The target is a DUF4160 domain-containing protein from Cytophagales: MPTVALLDGIKIEIFFRDHVPPHIHATSAEHEVLIVIEDGSIYEGSLPRKQLRIAVEYVQNNRTKLLDIWEKYNQK

The starting design is a 94-residue minibinder: GEEEERELESAFADFSFSVQNLIVINDGDEETVDKAYRYIVSFKRRLEREAEKSGGGGEVVARILRKLIRIINNILMLLDDDEAKIFRAKIKNF

Co-folded model of the target and the binder:
Amino acid sequence: MPTVALLDGIKIEIFFRDHVPPHIHATSAEHEVLIVIEDGSIYEGSLPRKQLRIAVEYVQNNRTKLLDIWEKYNQK
Amino acid sequence: GEEEERELESAFADFSFSVQNLIVINDGDEETVDKAYRYIVSFKRRLEREAEKSGGGGEVVARILRKLIRIINNILMLLDDDEAKIFRAKIKNF
């Protein structure tokens, strides 16, 4: 199950067999952003600023947990 | 060595989150753009010191420089046209 968190209508997912660098998908309504777990940078996409802030803060506060999940879902 | 490389990568991550939070939280006014620029300059100076100190750390520094360029592009995407002009002017000599 790729969903790792639900935050005020923002769905945070880590997919199986996804491309590097390790990242999460944050989806809110019709918007989707890919955030690099290591440093919080935006790899692709966008969210409105309030939702983007929530997603980036979540990544910052949960970096180790998210990297562990990434490894489980994307290891060889 | 390896410990110094890990410390540099960790410092970049902290810097990256700090800049992202700054730009995303604020409306991108001139004060915010200037502060973000000062964070970037401060981190670039750290990279320069590490490159001089290590002498052989070029690959780690180059990788982090590429990540720094991504952060700069992220900032430019979040700024409106007027803010972006100010920011581009500040980074012109990078």
């Amino acid at each position: 199950m790729p969903t790792v968190a639900l935050l005020d209508g923002i769905k945070i997912e880590i997919f199986f067999r996804d491309h590097v660098p390790p990242h999460i998908h944050a989806t809110s309504a019709e918007h989707e952003v890919l955030i690099v777990i290591e440093d919080g940078s935006i790899y692709e996409g966008s969210l409105p600023r309030k939702q983007l802030r929530i997603a980036v803060e979540y990544v910052q506060n949960n970096r180790t947990k998210l990297l562990d999940i990434w490894e489980k879902y994307n290891q060889k | 060595g390896e410990e110094e490389e890990r410390e540099l990568e960790s410092a970049f991550a902290d810097f990256s989150f700090s800049v992202q939070n700054l730009i995303v939280i604020n409306d991108g006014d001139e004060e915010t753009v200037d502060k973000a620029y000062r964070y970037i300059v401060s981190f670039k100076r750290r990279l320069e010191r590490e490159a001089e100190k290590s002498g052989g750390g070029g690959e780690v520094v180059a990788r982090i420089l590429r990540k720094l360029i991504r952060i700069i592009n992220n900032i430019l995407m979040l700024l409106d046209d007027d803010e972006a002009k100010i920011f581009r002017a500040k980074i012109k000599n990078f």

The site on the target has two parts. A loop from Ile37 to Tyr43 offers exposed backbone and the acidic Glu38 and Asp39. Beside it, a helical stretch sets hydrophobic Leu52, Val56 and Val59 among polar Arg49, Arg53, Glu57, Gln60 and Arg63.

The binder's first helix spans both parts, with Phe17 where they meet. The loop after that helix reaches the target's Arg49, and the third helix lies against the target loop. All structures and outcomes here come from computation, and none has been measured in the lab. Each candidate is made from the best design so far and compared with it.

## Candidate 1: position 24

The replacement p.Val24Ile leaves the prediction essentially unchanged. In the first helix, Val24 rests against the target's Leu52 and Arg53, whereas the slightly larger isoleucine only grazes Val56 and Glu57. The binder's Gln20 picks up a hydrogen bond to the target's Asp39 backbone, perhaps offsetting the looser packing. Valine stays.

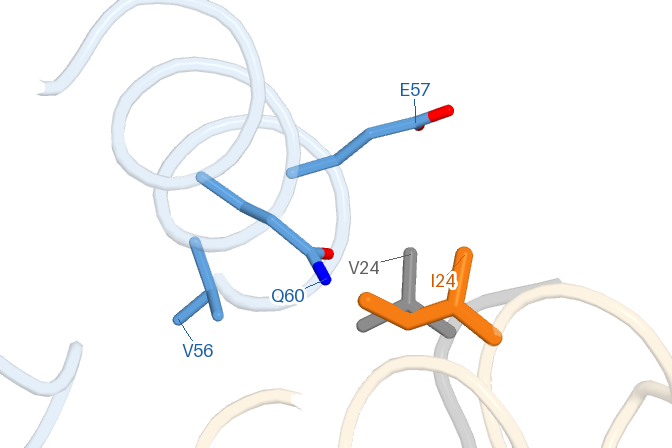
Replacement p.Val24Ile near target Val56, Glu57 and Gln60, with the old binder laid onto the new pose, the old side chain gray, the new one orange and target residues blue. The close-ups each come from a single predicted structure, whose polar contacts are dashed; a bond that most other predictions lack is treated as absent in the text.

## Candidate 2: positions 17, 23 and 25

Making p.Phe17Leu/p.Ile23Trp/p.Ile25Trp gives a predicted loss. Originally, Phe17 lies between the target loop and Val56, Val59 and Gln60, while the Ile23 backbone bonds to the target's Arg49 and Ile25 leans on its Arg53. The candidate cannot be placed reliably. Leucine may underfill the space, or the tryptophans may crowd the end of the first helix. None is kept.

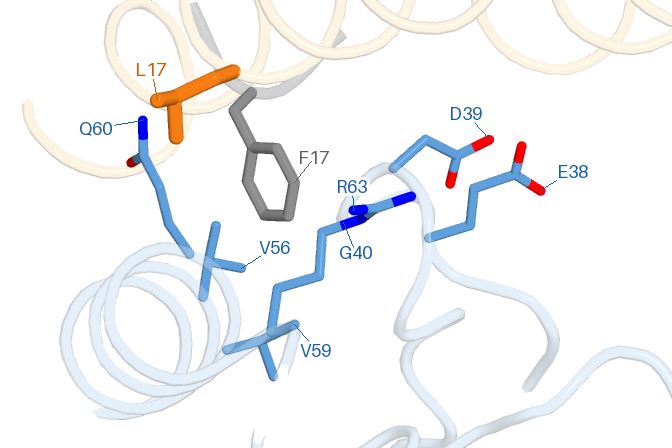
Replacement p.Phe17Leu, overlaid on the earlier pose, near target Asp39, Gly40, Val56 and Gln60.

## Candidate 3: positions 16, 23 and 26

With p.Ser16Ala/p.Ile23Leu/p.Asn26Leu, the result is a predicted loss, and the starting design stands. Ser16 in the first helix hydrogen-bonds to the target's Asp39 backbone, and binder residues 23 and 26 form backbone hydrogen bonds with its Arg49. Removing the serine hydroxyl is a plausible cost, but there is no trustworthy new pose to check.

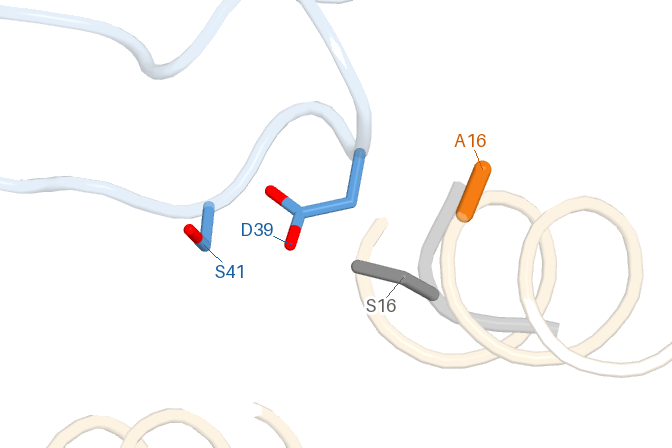
Replacement p.Ser16Ala, overlaid on the earlier pose, beside target Asp39 and Ser41.

## Candidate 4: positions 17 and 28

The pair p.Phe17Tyr/p.Gly28Met brings a predicted gain. Tyrosine keeps an aromatic ring against the target's Asp39, Gly40, Val56 and Gln60, reaches Arg63, and adds hydrogen bonds to the backbone of Ile37 and Gly40. The binder's Gln20 also settles against the target loop, while its Leu78 loses a backbone hydrogen bond with Arg49.

Loop residue 28 only brushes the target's Arg49 before and after. Tyrosine is therefore the likelier contributor, since its hydroxyl suits exposed backbone, though neither replacement is tested alone. Both are carried forward.

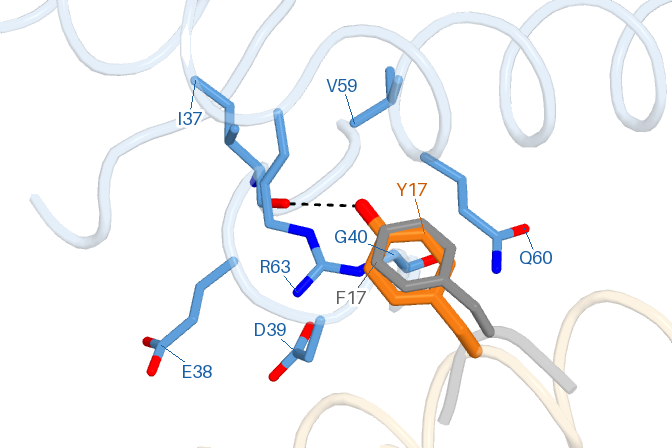
Replacement p.Phe17Tyr among target Ile37, Asp39, Gly40, Gln60 and Arg63.

## Candidate 5: positions 71 and 78

In the third helix, p.Ile71Thr/p.Leu78Glu produces a large predicted loss. Ile71 normally sits against the target's Ser41, and Leu78 lightly touches its Arg49. With both made polar, the binder has no dependable placement. Hydrophobic side chains may be needed here for the interface or for the binder's own fold, and both are retained.

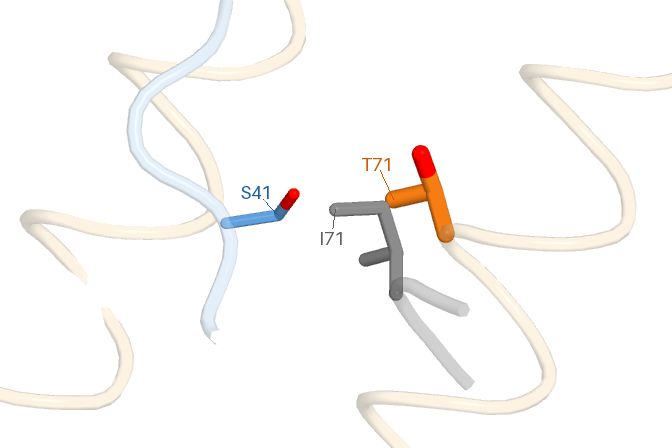
Replacement p.Ile71Thr next to target Ser41.

## Candidate 6: positions 20 and 24

For p.Gln20Met/p.Val24Lys, the predicted loss is large, and the pair is dropped. Gln20 covers the target's Gly40 and Ser41, and Val24 meets its Leu52 and Arg53. The new contacts are uncertain, but lysine would bring a positive charge up to a leucine and an arginine, a likely mismatch with both. Methionine's share is unknown.

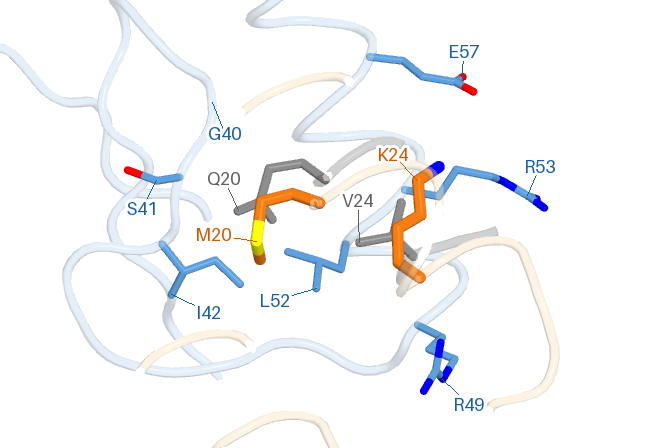
Replacements p.Gln20Met/p.Val24Lys, overlaid on the earlier pose, near target Gly40, Ser41, Leu52 and Arg53.

## Candidate 7: positions 17, 21 and 67

Combining p.Tyr17Gln/p.Asn21His/p.Lys67Arg leads to a large predicted loss. At stake are Tyr17's hold on the target loop, Asn21's hydrogen bond to the target's Gln60 and Lys67's salt bridge to its Glu38. No clear pose emerges, and nothing is kept. Glutamine can form hydrogen bonds but lacks a broad ring, which may explain part of the cost.

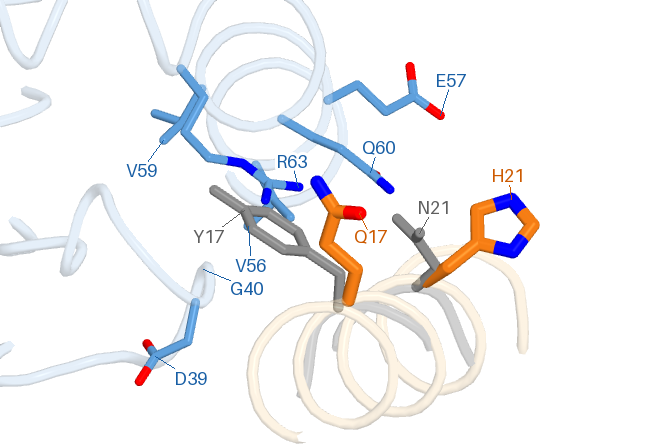
Replacements p.Tyr17Gln/p.Asn21His, overlaid on the earlier pose, near target Asp39, Val56, Glu57 and Gln60.

## Candidate 8: positions 26 and 28

In the binder's loop, p.Asn26Leu/p.Met28Lys comes out as a predicted loss. Binder residues 26 and 23 both lose their backbone hydrogen bonds with the target's Arg49, and Lys28 puts a positive charge close to that arginine. Repulsion and an altered loop shape could each contribute. The loop stays as it is.

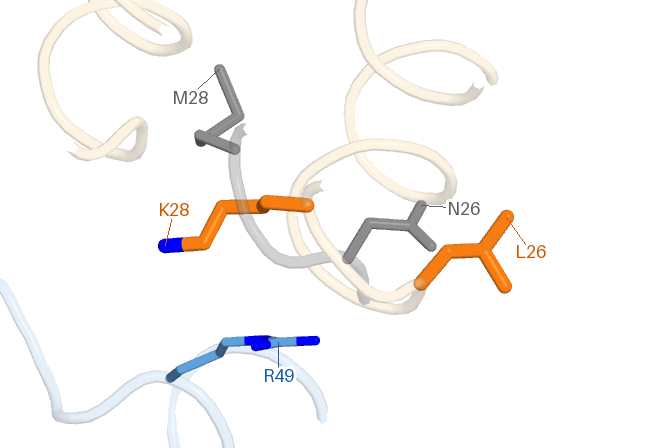
Replacements p.Asn26Leu/p.Met28Lys beside target Arg49.

## Candidate 9: position 24

Applied to the design carrying Tyr17 and Met28, p.Val24Ile yields a predicted gain and is kept. Isoleucine preserves valine's contacts with the target's Leu52 and Arg53 and extends to Val56, although the binder's Ala13 and Ile25 lose their packing. The same replacement makes no real difference in candidate 1, so the intervening changes may seat the helix where the extra carbon is useful.

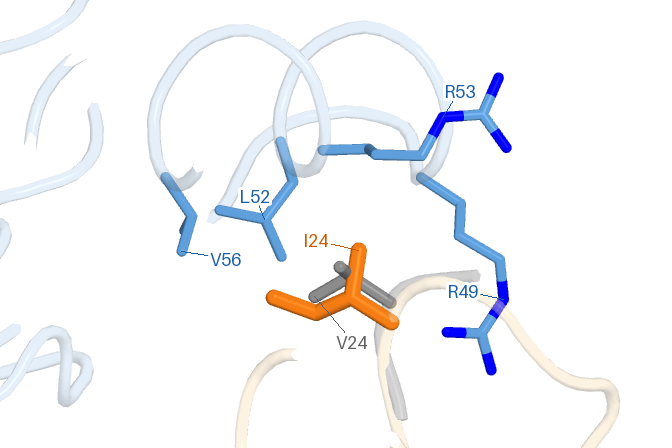
Replacement p.Val24Ile among target Arg49, Leu52, Arg53 and Val56.

## Candidate 10: positions 9, 17 and 75

The set p.Glu9Arg/p.Tyr17Phe/p.Ile75Val shows a large predicted loss and is discarded. Glu9 lies near the target's like-charged Glu38, so arginine looks reasonable, and Ile75 has no lasting target contact. Phenylalanine lacks the hydroxyl that Tyr17 offers the target backbone. Yet the starting design docks with Phe17 and this candidate has no convincing pose, so the hydroxyl is unlikely to be the whole explanation.

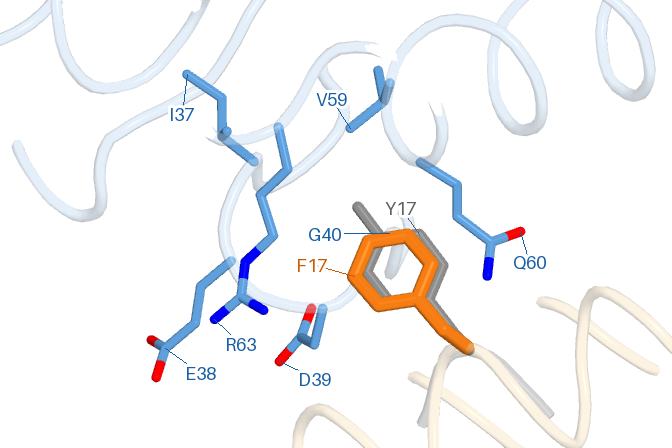
Replacement p.Tyr17Phe near target Ile37, Asp39, Gly40 and Gln60.

## Candidate 11: positions 10 and 55

After p.Ser10Ala/p.Gly55Lys, the prediction is about level. Binder position 10 is in the first helix and 55 is in a loop, and neither engages the target consistently with either side chain. That probably explains the indifference. Neither replacement is adopted.

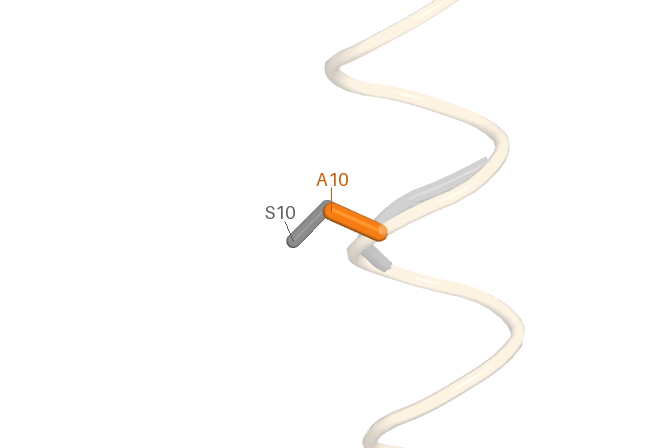
Replacement p.Ser10Ala, with no target residue close enough to draw.

## Candidate 12: position 74

On its own, p.Asn74Trp causes a large predicted loss. From the third helix, Asn74 nestles against the target's Ile42 and hydrogen-bonds to its backbone. Tryptophan leaves the pose unresolved, probably because its bulky ring cannot reproduce the close fit of a small amide. Asparagine remains.

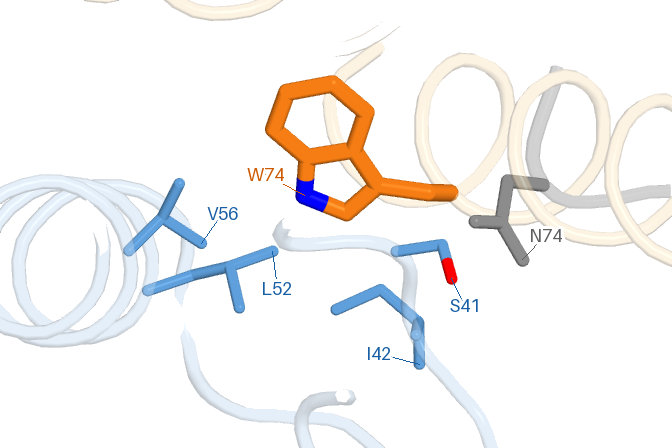
Replacement p.Asn74Trp near target Ser41, Ile42, Leu52 and Val56.

## Candidate 13: position 74 again

The alternative p.Asn74Lys also gives a large predicted loss and is set aside. Lysine is flexible and can donate hydrogen bonds, yet the binder again finds no reliable position. This suggests that the target's Ile42 backbone calls for asparagine's particular length and geometry, and that polarity alone is insufficient.

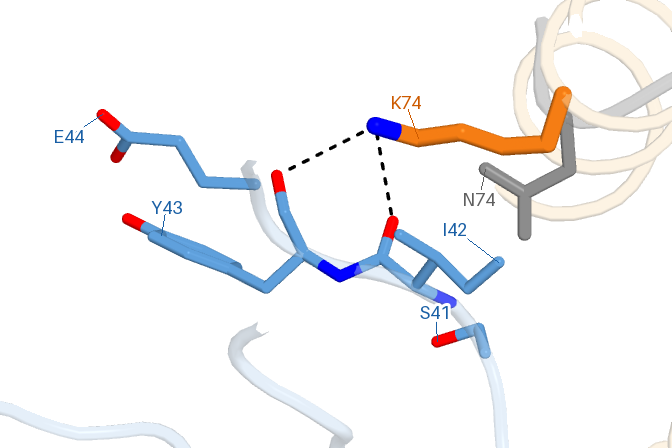
Replacement p.Asn74Lys near target Ser41, Ile42, Tyr43 and Glu44.

## Candidate 14: positions 9, 17 and 78

With p.Glu9Val/p.Tyr17Arg/p.Leu78Thr comes a large predicted loss. Valine removes a negative charge near the target's Glu38, and threonine replaces a leucine that skims its Arg49. The likeliest problem is arginine, which gives up Tyr17's ring and would sit near the target's positive Arg63. The pose is too uncertain to confirm this, and all three are dropped.

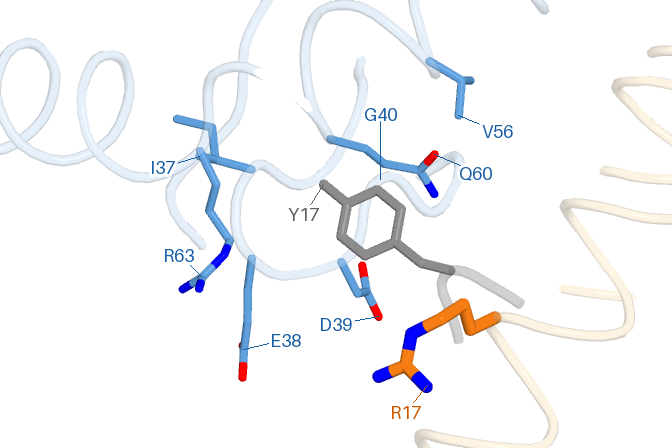
Replacement p.Tyr17Arg among target Asp39, Gly40, Val56, Gln60 and Arg63.

## Candidate 15: positions 12 and 74

Introducing p.Phe12Tyr/p.Asn74Asp results in a large predicted loss, so neither stays. Phe12 in the first helix rests on the target's Asp39, and Asn74 bonds to its Ile42 backbone. The new arrangement is unclear. Aspartate matches asparagine in size but swaps the hydrogen-bond donor for a negative charge, which fits a need for the amide, although Tyr12 could also contribute.

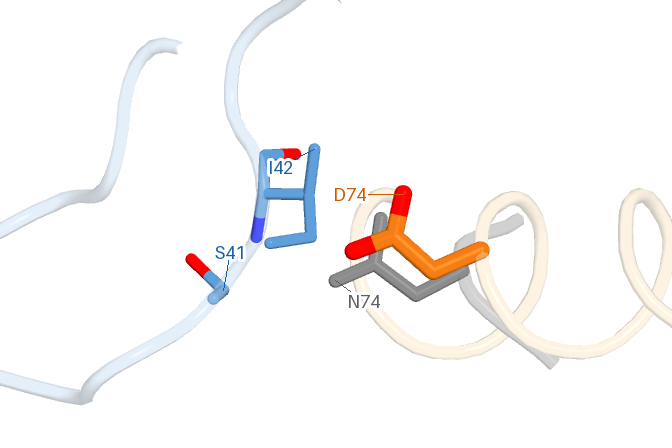
Replacement p.Asn74Asp, overlaid on the earlier pose, beside target Ser41 and Ile42.

## Candidate 16: positions 20, 26 and 76

The set p.Gln20Leu/p.Asn26Ser/p.Leu76Ala produces a large predicted gain, and all three are carried forward. Leu20 lies on the target's Gly40, where glutamine covers Gly40 and Ser41. Ser26 forms a backbone hydrogen bond with the target's Arg49, which Asn26 by this stage only grazes. The binder's Ala13, Ile25 and Met28 gain packing against the target's Asp39, Arg53 and Arg49, respectively.

Leucine may suit the flat surface that glycine exposes, and serine may let the loop sit closer. Position 76 in the third helix has no stable target contact, so any effect there is presumably indirect. The credit cannot be divided.

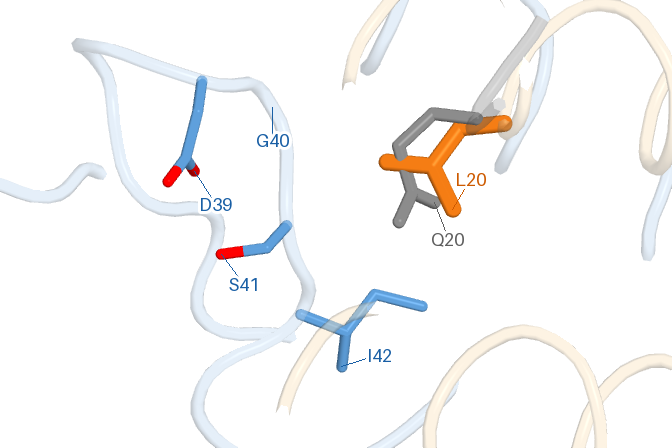
Replacement p.Gln20Leu near target Asp39, Gly40, Ser41 and Ile42.

## Candidate 17: positions 21 and 67

For p.Asn21Leu/p.Lys67Arg, the outcome is a predicted gain, and both are kept. Position 21 trades a hydrogen bond with the target's Gln60 for packing against Val56 and Glu57, while position 67 moves its salt bridge from the target's Glu38 to Asp39. Elsewhere, Tyr17 reaches the target's Val59, Leu20 shifts from Gly40 to Ser41, and Ala13 loses its packing. Covering Val56 may be worth more than the polar contact, though arginine could share the credit.

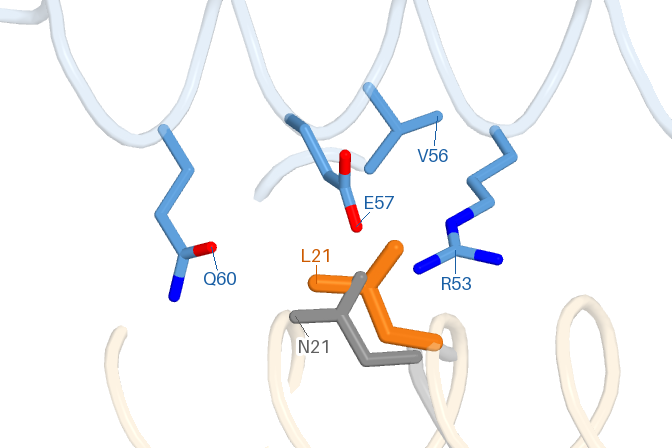
Replacement p.Asn21Leu among target Arg53, Val56, Glu57 and Gln60.

## Candidate 18: positions 16, 17 and 71

Together, p.Ser16Arg/p.Tyr17Asn/p.Ile71Val amount to a large predicted loss. All three original residues hold the target loop, Ser16 and Tyr17 by bonding to its backbone and Ile71 by pressing on Ser41. Arginine may be too large and the other two too small, but no credible pose is available to separate these effects. The originals stay.

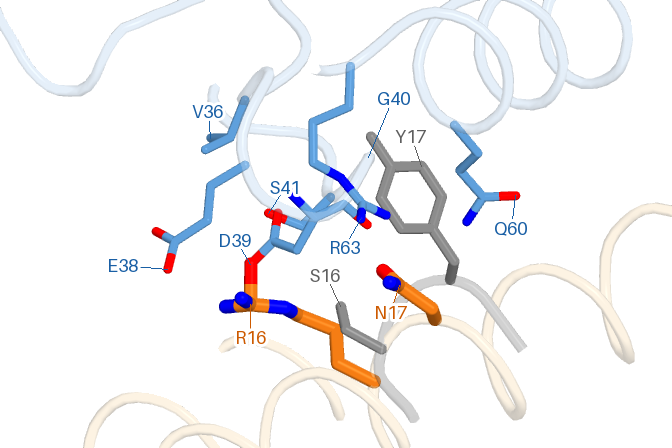
Replacements p.Ser16Arg/p.Tyr17Asn, overlaid on the earlier pose, near target Glu38, Asp39, Gly40 and Ser41.

## Candidate 19: positions 13 and 27

The pair p.Ala13Ser/p.Asp27Glu makes no appreciable predicted difference and is not adopted. Where Ala13 in the first helix hardly reaches the target, serine bonds to the Glu38 backbone and touches Asp39. Binder loop residue 27 has no steady contact either way. The new hydrogen bond may merely repay the cost of taking a hydroxyl out of water.

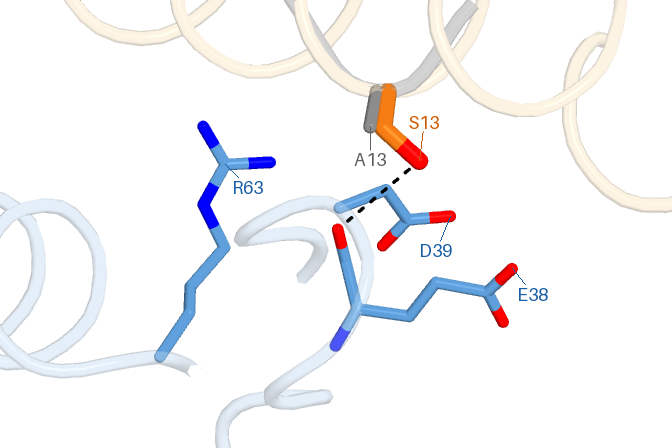
Replacement p.Ala13Ser near target Glu38, Asp39 and Arg63.

## The resulting design

The best design overall is candidate 17: GEEEERELESAFADFSYSVLLLIIISDMDEETVDKAYRYIVSFKRRLEREAEKSGGGGEVVARILRRLIRIINNIAMLLDDDEAKIFRAKIKNF

It carries p.Phe17Tyr/p.Gln20Leu/p.Asn21Leu/p.Val24Ile/p.Asn26Ser/p.Gly28Met/p.Lys67Arg/p.Leu76Ala and represents a large predicted gain over the start. Its interface is modelled with confidence, and also includes a salt bridge from the binder's Asp14 to the target's Arg63 and packing of the binder's Leu78 against the target's Ile42.

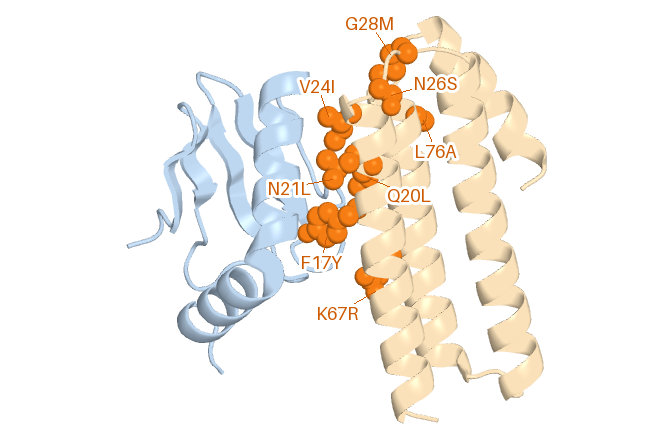
The whole final complex, with the target pale blue, the binder pale orange and side chains that differ from the start as orange spheres.

## What this target wants

The predictions favor a binder that hydrogen-bonds to the target loop's backbone while covering the hydrophobic face of the neighboring helix. Tyrosine at binder position 17 does both, and every candidate that removes it loses ground, though always with other changes alongside. The most direct evidence is for asparagine at 74, opposite the target's Ile42: tryptophan and lysine each bring a large predicted loss alone, as does aspartate in a pair. A small hydroxyl side chain at 16 also appears useful.

Around these polar contacts, the favored side chains are hydrophobic: leucine at 20, 21 and 78, and isoleucine at 24 and 71. Only Ile24 is tested alone, and its benefit depends on the rest of the design. At the edges, the best design pairs Ser26 with the target's Arg49 and Arg67 with its Asp39.

The predictions argue against lysine at 24 or 28, close to the target's arginines, against leucine at 26, and against making 71 and 78 polar, although each of these warnings rests on combined replacements.